# Substitutions in a nanobody against a phage tail assembly chaperone

The surface patch addressed here poses a mixed chemical problem. Greasy helix faces and proline-rich loops offer broad nonpolar contact, but acidic side chains and a lone arginine are set among them. A binder has to cover the nonpolar ground without leaving those charges badly matched.

The target is a phage tail assembly chaperone from Gemmata, and the binder is a nanobody, a single antibody domain that makes contact mainly through three loops, CDR1 to CDR3. All structures and all effects on binding described here are computational predictions; none was measured in a laboratory.

Target sequence: MTKEDLIAALKKKPITVTVGDVEVFVKPLTVAEKEKFAAWRKDNPGPIGVVGRLLAASLCDESGALLFAGPEEVADLDGALAEQVWDRVIEISGMGADPKKASSPSGQA

Starting nanobody sequence: QVQLQESGGGLVQAGGSLRLSCAASGSISSFSFMGWYRQAPGKEREFVATIFRRGYTEYADSVKGRFTISRDNAKNTVYLQMNSLKPEDTAVYYCAVIESPSLSGSDAYAYWGQGTQVTVSS

Predicted structure:
């Protein structure tokens, strides 16, 4: 293993999320994946279908290889399980609240 | 099951501001989207804004930069701060809770409030 191989592996290492007795891995969305998602959102405003698409793009094995082919494969995940994974996906992909658009201190809850 | 109560609508001059509130009571899935839709007379109901528990937000293009959605998780309440209002924003605004149908196996769980009228005069 070269130093470059190790550095690349560390930069791409998925994050582990523990849900009950199970550990799963999530990765951040790449720029290309974020752009593909944004394009889909132009035709699909609102929240329906969002969770399945983001989870399918993030749930992976330890190496970062995606586990699901698409949002339809994640649709049957338990809601509480999905919630715990979703929060981490949003956090690590930088898709949470937009600081530029959070102009009011009263918006903090 | 779930009850939604909107408040804060009214009549306002163009360029003015309003803040809408929506409180949800009853059992809500912890994995749900709360948000706002609106319907003008003779038009289809349209998406306005949505927020997730950790602050993920989306806005319709027509309101970006003018409207801000926020959430008080302890109260299951969302707010819509509407600034720089235009006559085109005149509509009944509906609060909604969208249970994630692709994850819950249920595509029918969307709860709607009664709506609150917003009228923007020119």
């Amino acid at each position: 293993m070269t130093k470059e191989d190790l550095i690349a592996a560390l930069k791409k290492k998925p994050i582990t999320v523990t849900v009950g007795d199970v550990e799963v891995f999530v990765k951040p969305l790449t720029v290309a994946e974020k752009e593909k998602f944004a394009a889909w959102r132009k035709d699909n405003p609102g929240p329906i279908g969002v969770v399945g698409r983001l989870l399918a793009a993030s749930l992976c094995d330890e190496s970062g290889a995606l586990l699901f082919a698409g949002p339809e494969e994640v649709a049957d995940l338990d809601g509480a399980l999905a919630e715990q994974v979703w929060d981490r996906v949003i956090e690590i992909s930088g898709m949470g609240a937009d600081p530029k658009k959070a102009s009011s201190p009263s918006g903090q809850a | 099951q779930v009850q939604l109560q909107e408040s804060g609508g009214g009549l306002v001059q163009a360029g003015g501001s309003l803040r809408l509130s929506c409180a949800a009571s009853g059992s809500i899935s912890s994995f749900s989207f709360m948000g706002w839709y609106r319907q003008a007379p003779g038009k289809e109901r349209e998406f306005v804004a949505t927020i997730f528990r950790r602050g993920y937000t989306e806005y319709a293009d027509s309101v970006k930069g003018r409207f801000t959605i926020s959430r008080d998780n302890a109260k299951n309440t969302v707010y819509l701060q509407m600034n720089s209002l235009k006559p085109e924003d005149t509509a009944v605004y509906y609060c909604a809770v969208i249970e994630s149908p692709s994850l819950s196996g249920s595509d029918a769980y969307a709860y709607w409030g009664q709506g609150t009228q917003v009228t923007v005069s020119s």

Residues are numbered sequentially along each chain, not by an antibody scheme. On the target, Val50, Val51, Trp86 and Ile90 supply much of the nonpolar helix surface, Pro45 and Pro47 lie in a loop, and Arg41, Glu83 and Asp87 carry charge. In the starting model, the binder's Phe31, Phe33 and Tyr56 covered nonpolar surface, while its Arg53 formed salt bridges with target Glu83 and Asp87. This starting nanobody was the first current lead.

## S30R

The first design replaced the binder's Ser30, in CDR1, with arginine. The serine had made a hydrogen bond to target Glu83.

The substitution was expected to reduce affinity, so Ser30 stayed. Arg30 could not be placed reliably in the model. Its positive charge should in principle suit Glu83, so charge alone does not account for the result; the much larger side chain may have been hard to accommodate.

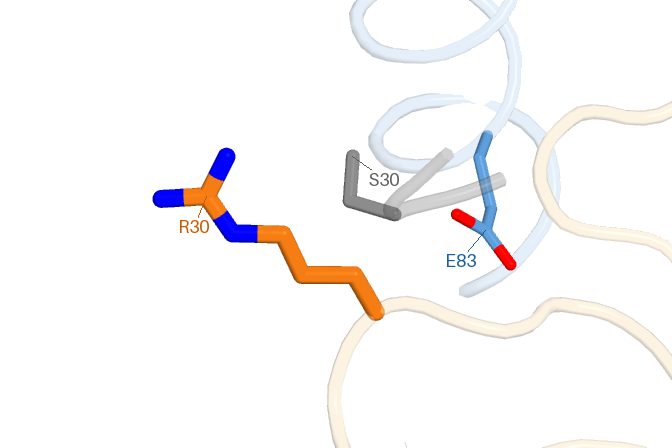
S30R beside target Glu83, with the old side chain in gray, the new one in orange and the target residue in blue. The close-ups each come from a single predicted structure, whose polar contacts are dashed; the text goes by what most predictions agree on, which may be fewer bonds.

## Y56F

Tyr56, in CDR2, lay against target Val50, Trp86, Ile90 and Met95. Phenylalanine keeps the aromatic ring and removes only the hydroxyl.

This design, too, was expected to reduce affinity, and the lead kept Tyr56. The model gave no trustworthy placement for Phe56. The old contacts were all packing contacts that a phenylalanine might also make, so they do not explain the loss. The missing hydroxyl is the only chemical difference, which suggests that some polarity is useful here.

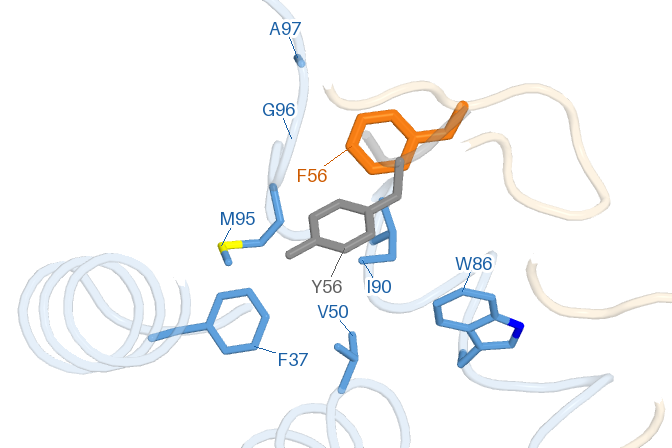
Y56F among target residues including Val50, Trp86, Ile90 and Met95.

## S30Y

Position 30 was changed again, this time to tyrosine, which is bulky and aromatic but uncharged. The residue replaced was still the serine hydrogen-bonded to target Glu83.

Predicted affinity fell relative to the current lead, and the serine was retained. Tyr30 had no dependable position at the interface. Like arginine, tyrosine is far larger than serine, so size is a plausible common difficulty, though the model does not show it directly.

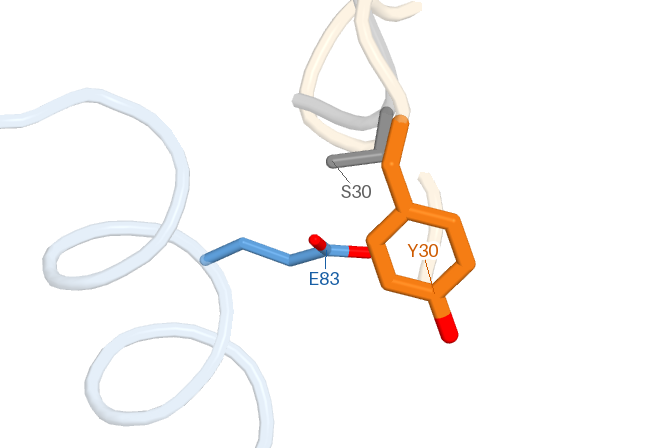
S30Y near target Glu83, with the variant laid onto the earlier design's pose.

## F31W

Phe31, the next residue in CDR1, packed against target Val51, Ala82, Glu83 and Trp86. Tryptophan offers a larger aromatic surface at the same point.

The exchange was expected to reduce affinity, leaving Phe31 in the lead. No well-defined arrangement emerged for Trp31. One inference is that the site has room for phenylalanine but not for the wider ring system.

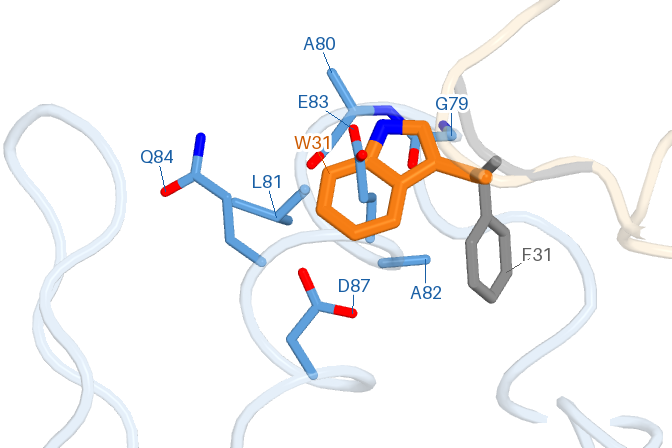
F31W near target Ala82, Glu83 and Asp87, with the variant laid onto the earlier design's pose.

## G55R + I98V

Two substitutions were made together. In CDR2, Gly55 had formed a hydrogen bond between its backbone and that of target Ala97; arginine adds a long, charged side chain. In CDR3, Ile98 had packed on target Pro47; valine is a slightly smaller nonpolar residue.

Together they were expected to enhance affinity, and both were carried forward. Arg55 now packed on target Pro99, Val98 still met Pro47, and the binder's Arg53 gained contact with Trp86. The whole pose also shifted, so the benefit cannot be assigned to either change. Extra reach from Arg55 is one possible contributor.

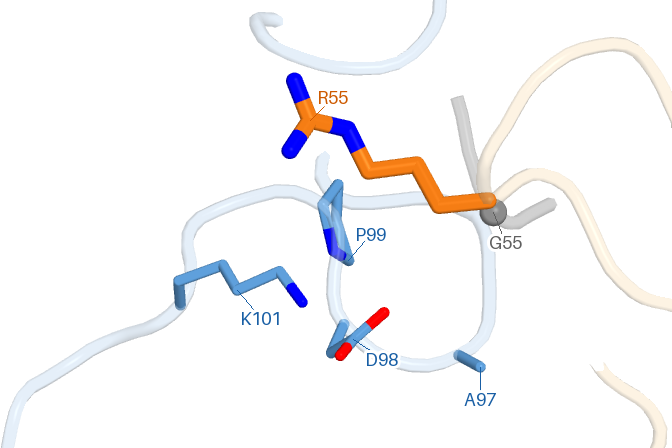
G55R near target Ala97, Asp98, Pro99 and Lys101.

## A108G

Ala108, in CDR3, rested against target Ile48 in the new lead. Glycine removes its methyl group, the whole of its side chain.

This loss was expected to reduce affinity, and Ala108 was kept. Gly108 had no stable contact with the target. Elsewhere, the binder's Leu103 lost a backbone hydrogen bond with Ala75 and its packing on Ala82. The small nonpolar methyl probably helps at Ile48, and glycine's added flexibility may also loosen the loop.

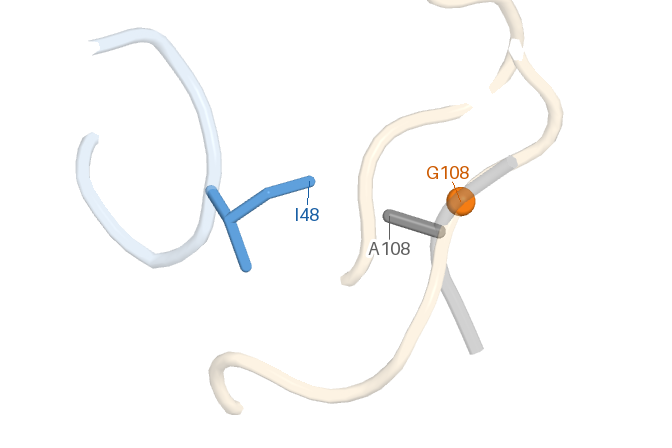
A108G beside target Ile48.

## E58W + A108Y

This design paired a CDR2 change with one in CDR3. Glu58 packed on target Arg41 and formed a salt bridge with it; tryptophan replaces that charge with a large aromatic. Ala108, still touching Ile48, became the much bulkier tyrosine.

The pair was expected to reduce affinity, so neither substitution was adopted. Both new side chains were left without a reliable placement. Lost charge pairing and added bulk are each possible causes, but the two changes were not separated.

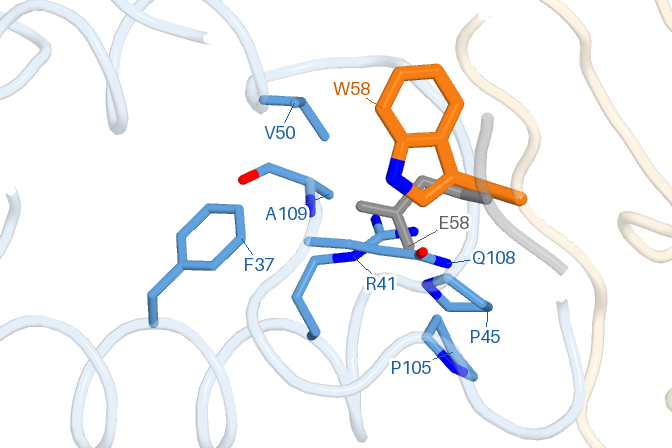
E58W near target residues including Phe37, Arg41, Pro45 and Val50.

## E58L

Glu58 was next changed alone, to leucine. The substitution again gave up the salt bridge with target Arg41, this time for a medium-sized nonpolar side chain.

It was expected to enhance affinity, and Leu58 entered the lead. Leu58 packed on both Arg41 and Val50. The framework residue Phe47 gained contact with Pro47, although Phe33 lost its contact with Val50. The likely reason is that nonpolar contact at this spot is worth more than the charge pair it replaced.

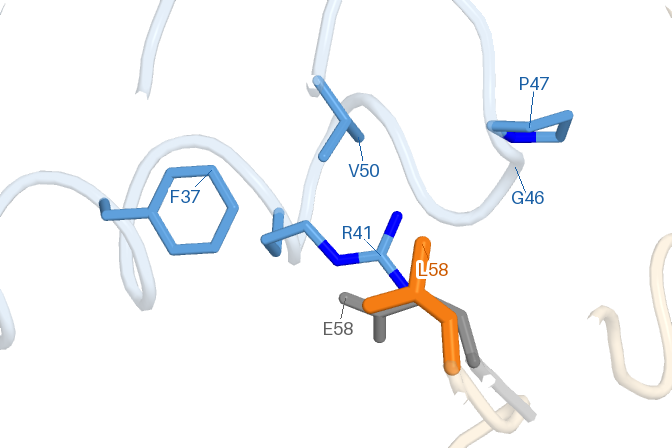
E58L near target Phe37, Arg41, Gly46, Pro47 and Val50.

## F31Y + L103V

Two hydrophobic positions changed at once. Phe31 now packed on target Val51, Ala82 and Glu83, and tyrosine adds a hydroxyl to its ring. Leu103, in CDR3, packed on Ala82 and formed backbone hydrogen bonds with Gly52 and Ala75; valine is shorter.

The combination was expected to reduce affinity, so the lead retained Phe31 and Leu103. Tyr31 kept contact with Val51 and Glu83 and its backbone hydrogen-bonded to Glu83. Val103 touched more target residues than before, including Leu55 and Leu77, but lost the backbone link to Ala75. Ala108 also lost Ile48. The contacts are mixed and do not clearly explain the decline.

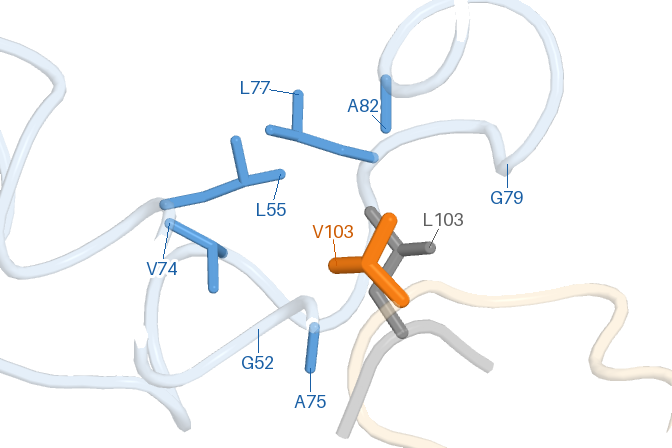
L103V near target residues including Gly52, Leu55, Ala75 and Leu77.

## Y56F + Y59R

Tyr56 was again changed to phenylalanine, now alongside a second CDR2 substitution. In the current lead, Tyr56 packed on target Val50, Leu54, Trp86, Ile90 and Met95. Tyr59 made only marginal contact with Arg41, and arginine puts a positive charge there.

Affinity was expected to drop sharply, and both tyrosines stayed. Neither new side chain settled into a credible position. Placing one arginine near another invites repulsion, which may have added to the loss of the Tyr56 hydroxyl, but the pair does not divide the blame.

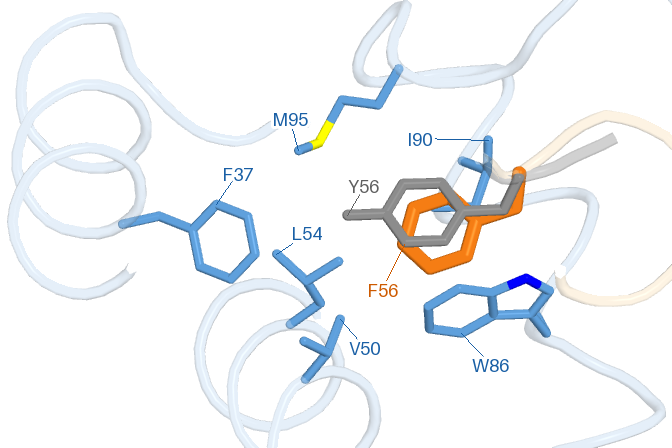
Y56F near target Val50, Leu54, Trp86, Ile90 and Met95, with the variant laid onto the earlier design's pose.

## F52L

Phe52, in CDR2, packed on target Val51 and Trp86. Leucine is also nonpolar, but smaller and not aromatic.

The substitution was expected to enhance affinity, and Leu52 was carried forward. It kept Trp86 and gave up Val51. Meanwhile, Phe33 regained Val50 and the binder's Thr50 reached Pro47. A smaller residue at 52 may have let its neighbors sit closer to the target.

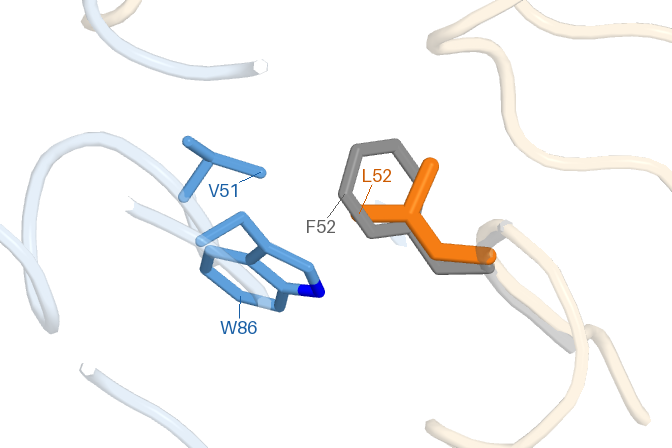
F52L beside target Val51 and Trp86.

## F33P + S104G

Phe33, in CDR1, packed on target Pro47, Val50 and Val51; proline is smaller and stiffens the backbone. Ser104, in CDR3, packed on Ala75, and glycine removes its side chain.

Together these changes were expected to reduce affinity, and the lead was left as it was. Pro33 kept only Pro47, while Gly104 made just slight contact with Gly49 and Ala75. Hydrogen bonds from Ser30 to Glu83 and from Ser102 to the backbone of Ala75 disappeared, as did the packing of Arg55 on Ala97. Lost nonpolar surface at 33 is a reasonable partial explanation, with the share due to Gly104 unknown.

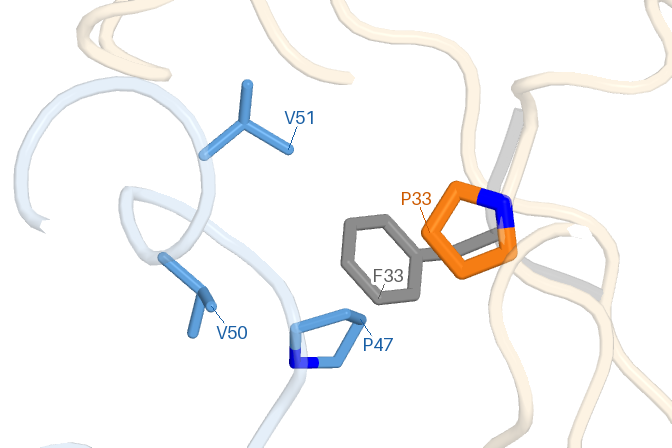
F33P near target Pro47, Val50 and Val51.

## F33L

Here Phe33 was changed alone, to leucine, which stays nonpolar but lacks the ring. The phenylalanine still bridged target Pro47, Val50 and Val51.

A large reduction in affinity was expected, so Phe33 remained. Leu33 touched only Pro47. Leu58 gained Pro47 and Ser102 gained Ala75, but Arg55 lost Ala97, Val98 lost Pro47 and Leu103 lost Ala82. The broad aromatic ring seems to be needed to span this patch.

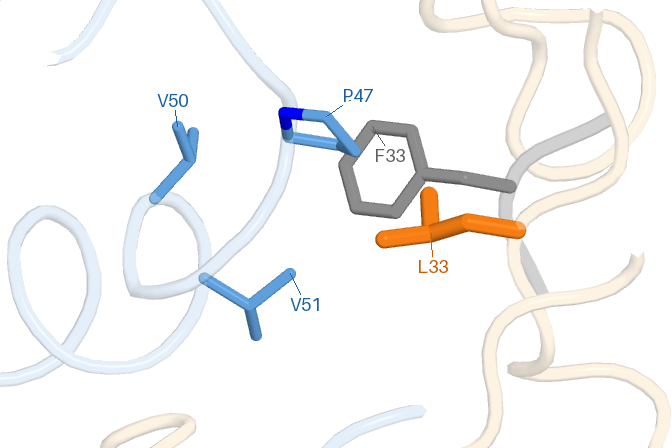
F33L near target Pro47, Val50 and Val51.

## R55G

This substitution returned position 55 to its original glycine while keeping Val98 and the other accepted changes. Arg55 had been packing on target Gly96 and Ala97.

Predicted affinity fell by a large margin, and Arg55 was kept. Gly55 had no reliable placement. In this later background, then, the arginine itself seems to matter, probably through the contact surface of its long side chain.

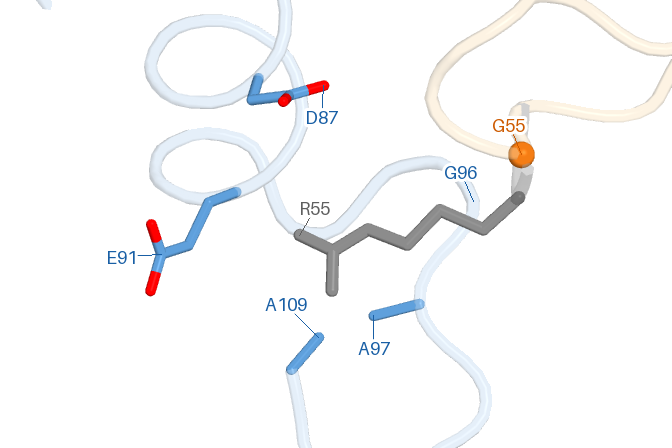
R55G near target residues including Asp87, Glu91, Gly96 and Ala97, with the variant laid onto the earlier design's pose.

## S30H

Ser30, still hydrogen-bonded to target Glu83, was replaced with histidine, a polar ring smaller than tyrosine's.

Affinity was expected to stay about the same, so the lead kept its serine. His30 also hydrogen-bonded to Glu83. Preserving that polar link is the simplest explanation for the even result.

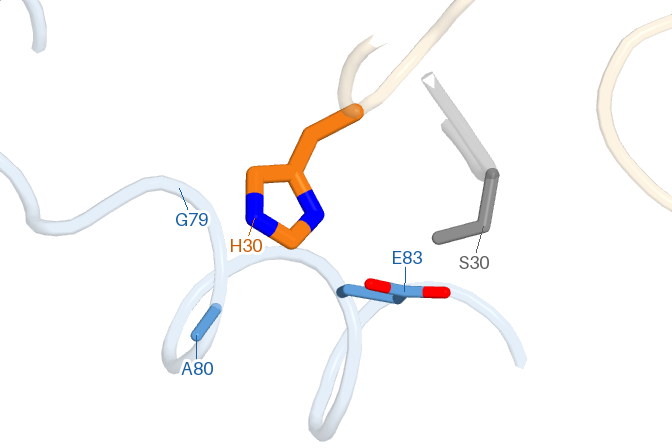
S30H near target Gly79, Ala80 and Glu83, with the old binder laid onto the new pose.

## F31Y + L58S

This design combined two positions seen before. Phe31 packed on target Val51, Ala82, Glu83 and Trp86, and tyrosine adds a hydroxyl. Leu58 packed on Arg41 and Val50, and serine is small and polar.

The pair was expected to reduce affinity greatly, and neither change was kept. Both new residues lacked a dependable pose. Loss of nonpolar surface at 58 is a likely factor, but the contribution of Tyr31 cannot be separated from it.

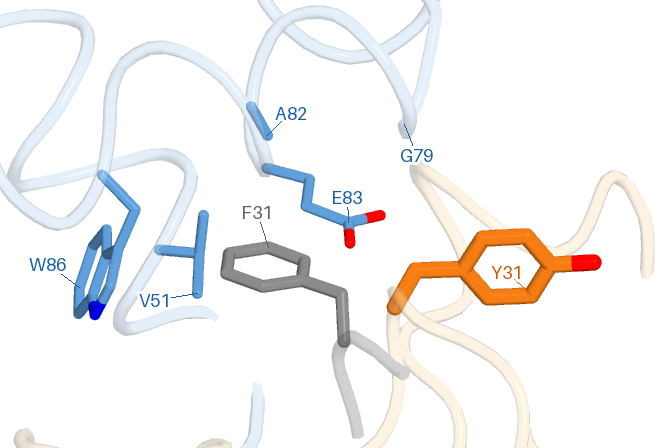
F31Y near target Val51, Gly79, Ala82, Glu83 and Trp86, with the variant laid onto the earlier design's pose.

## The final lead

The best design overall was the one reached with F52L. It carries G55R, I98V, E58L and F52L, and its predicted affinity is far better than that of the starting nanobody. Its modelled interface deserves only moderate confidence.

Final nanobody sequence: QVQLQESGGGLVQAGGSLRLSCAASGSISSFSFMGWYRQAPGKEREFVATILRRRYTLYADSVKGRFTISRDNAKNTVYLQMNSLKPEDTAVYYCAVVESPSLSGSDAYAYWGQGTQVTVSS

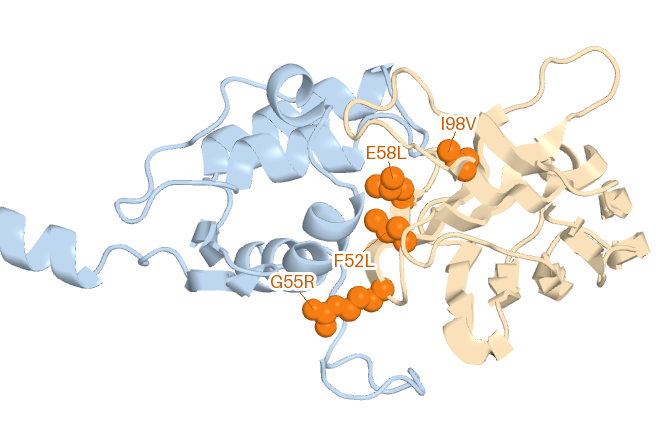
The whole final complex, with the target in pale blue, the binder in pale orange and the side chains that differ from the start as orange spheres.

## What this target wants from a binder

The predictions favor a nonpolar core with selective polar contacts around it. Phe33 should stay a broad aromatic against Pro47, Val50 and Val51: leucine alone was costly, and proline also fared poorly, though in a pair. Tyr56 is best left as tyrosine over Val50, Trp86 and Ile90, since removing its hydroxyl alone was unfavorable. Phe31 is favored over tryptophan; tyrosine was tried there only in pairs, so the case against it is weaker.

Medium-sized leucines suit positions 52 and 58, facing Trp86 and the Arg41–Val50 patch. At 58, nonpolar contact was preferred to a salt bridge, while tryptophan and serine did poorly only in combinations. Arg55 is favored beside Gly96 and Ala97, but Val98 was never tested apart from it.

Position 30 favors a modest polar residue, serine or histidine, that can hydrogen-bond to Glu83, and disfavors arginine and tyrosine. Ala108 should keep its small methyl against Ile48; glycine was worse, and tyrosine failed to help as part of a pair. Arg53, paired with Asp87, was never varied, so its importance remains an inference. Above all, the predictions advise against trimming Phe33, forcing bulk into tight positions, or assuming that an added charge will help just because an opposite one lies nearby.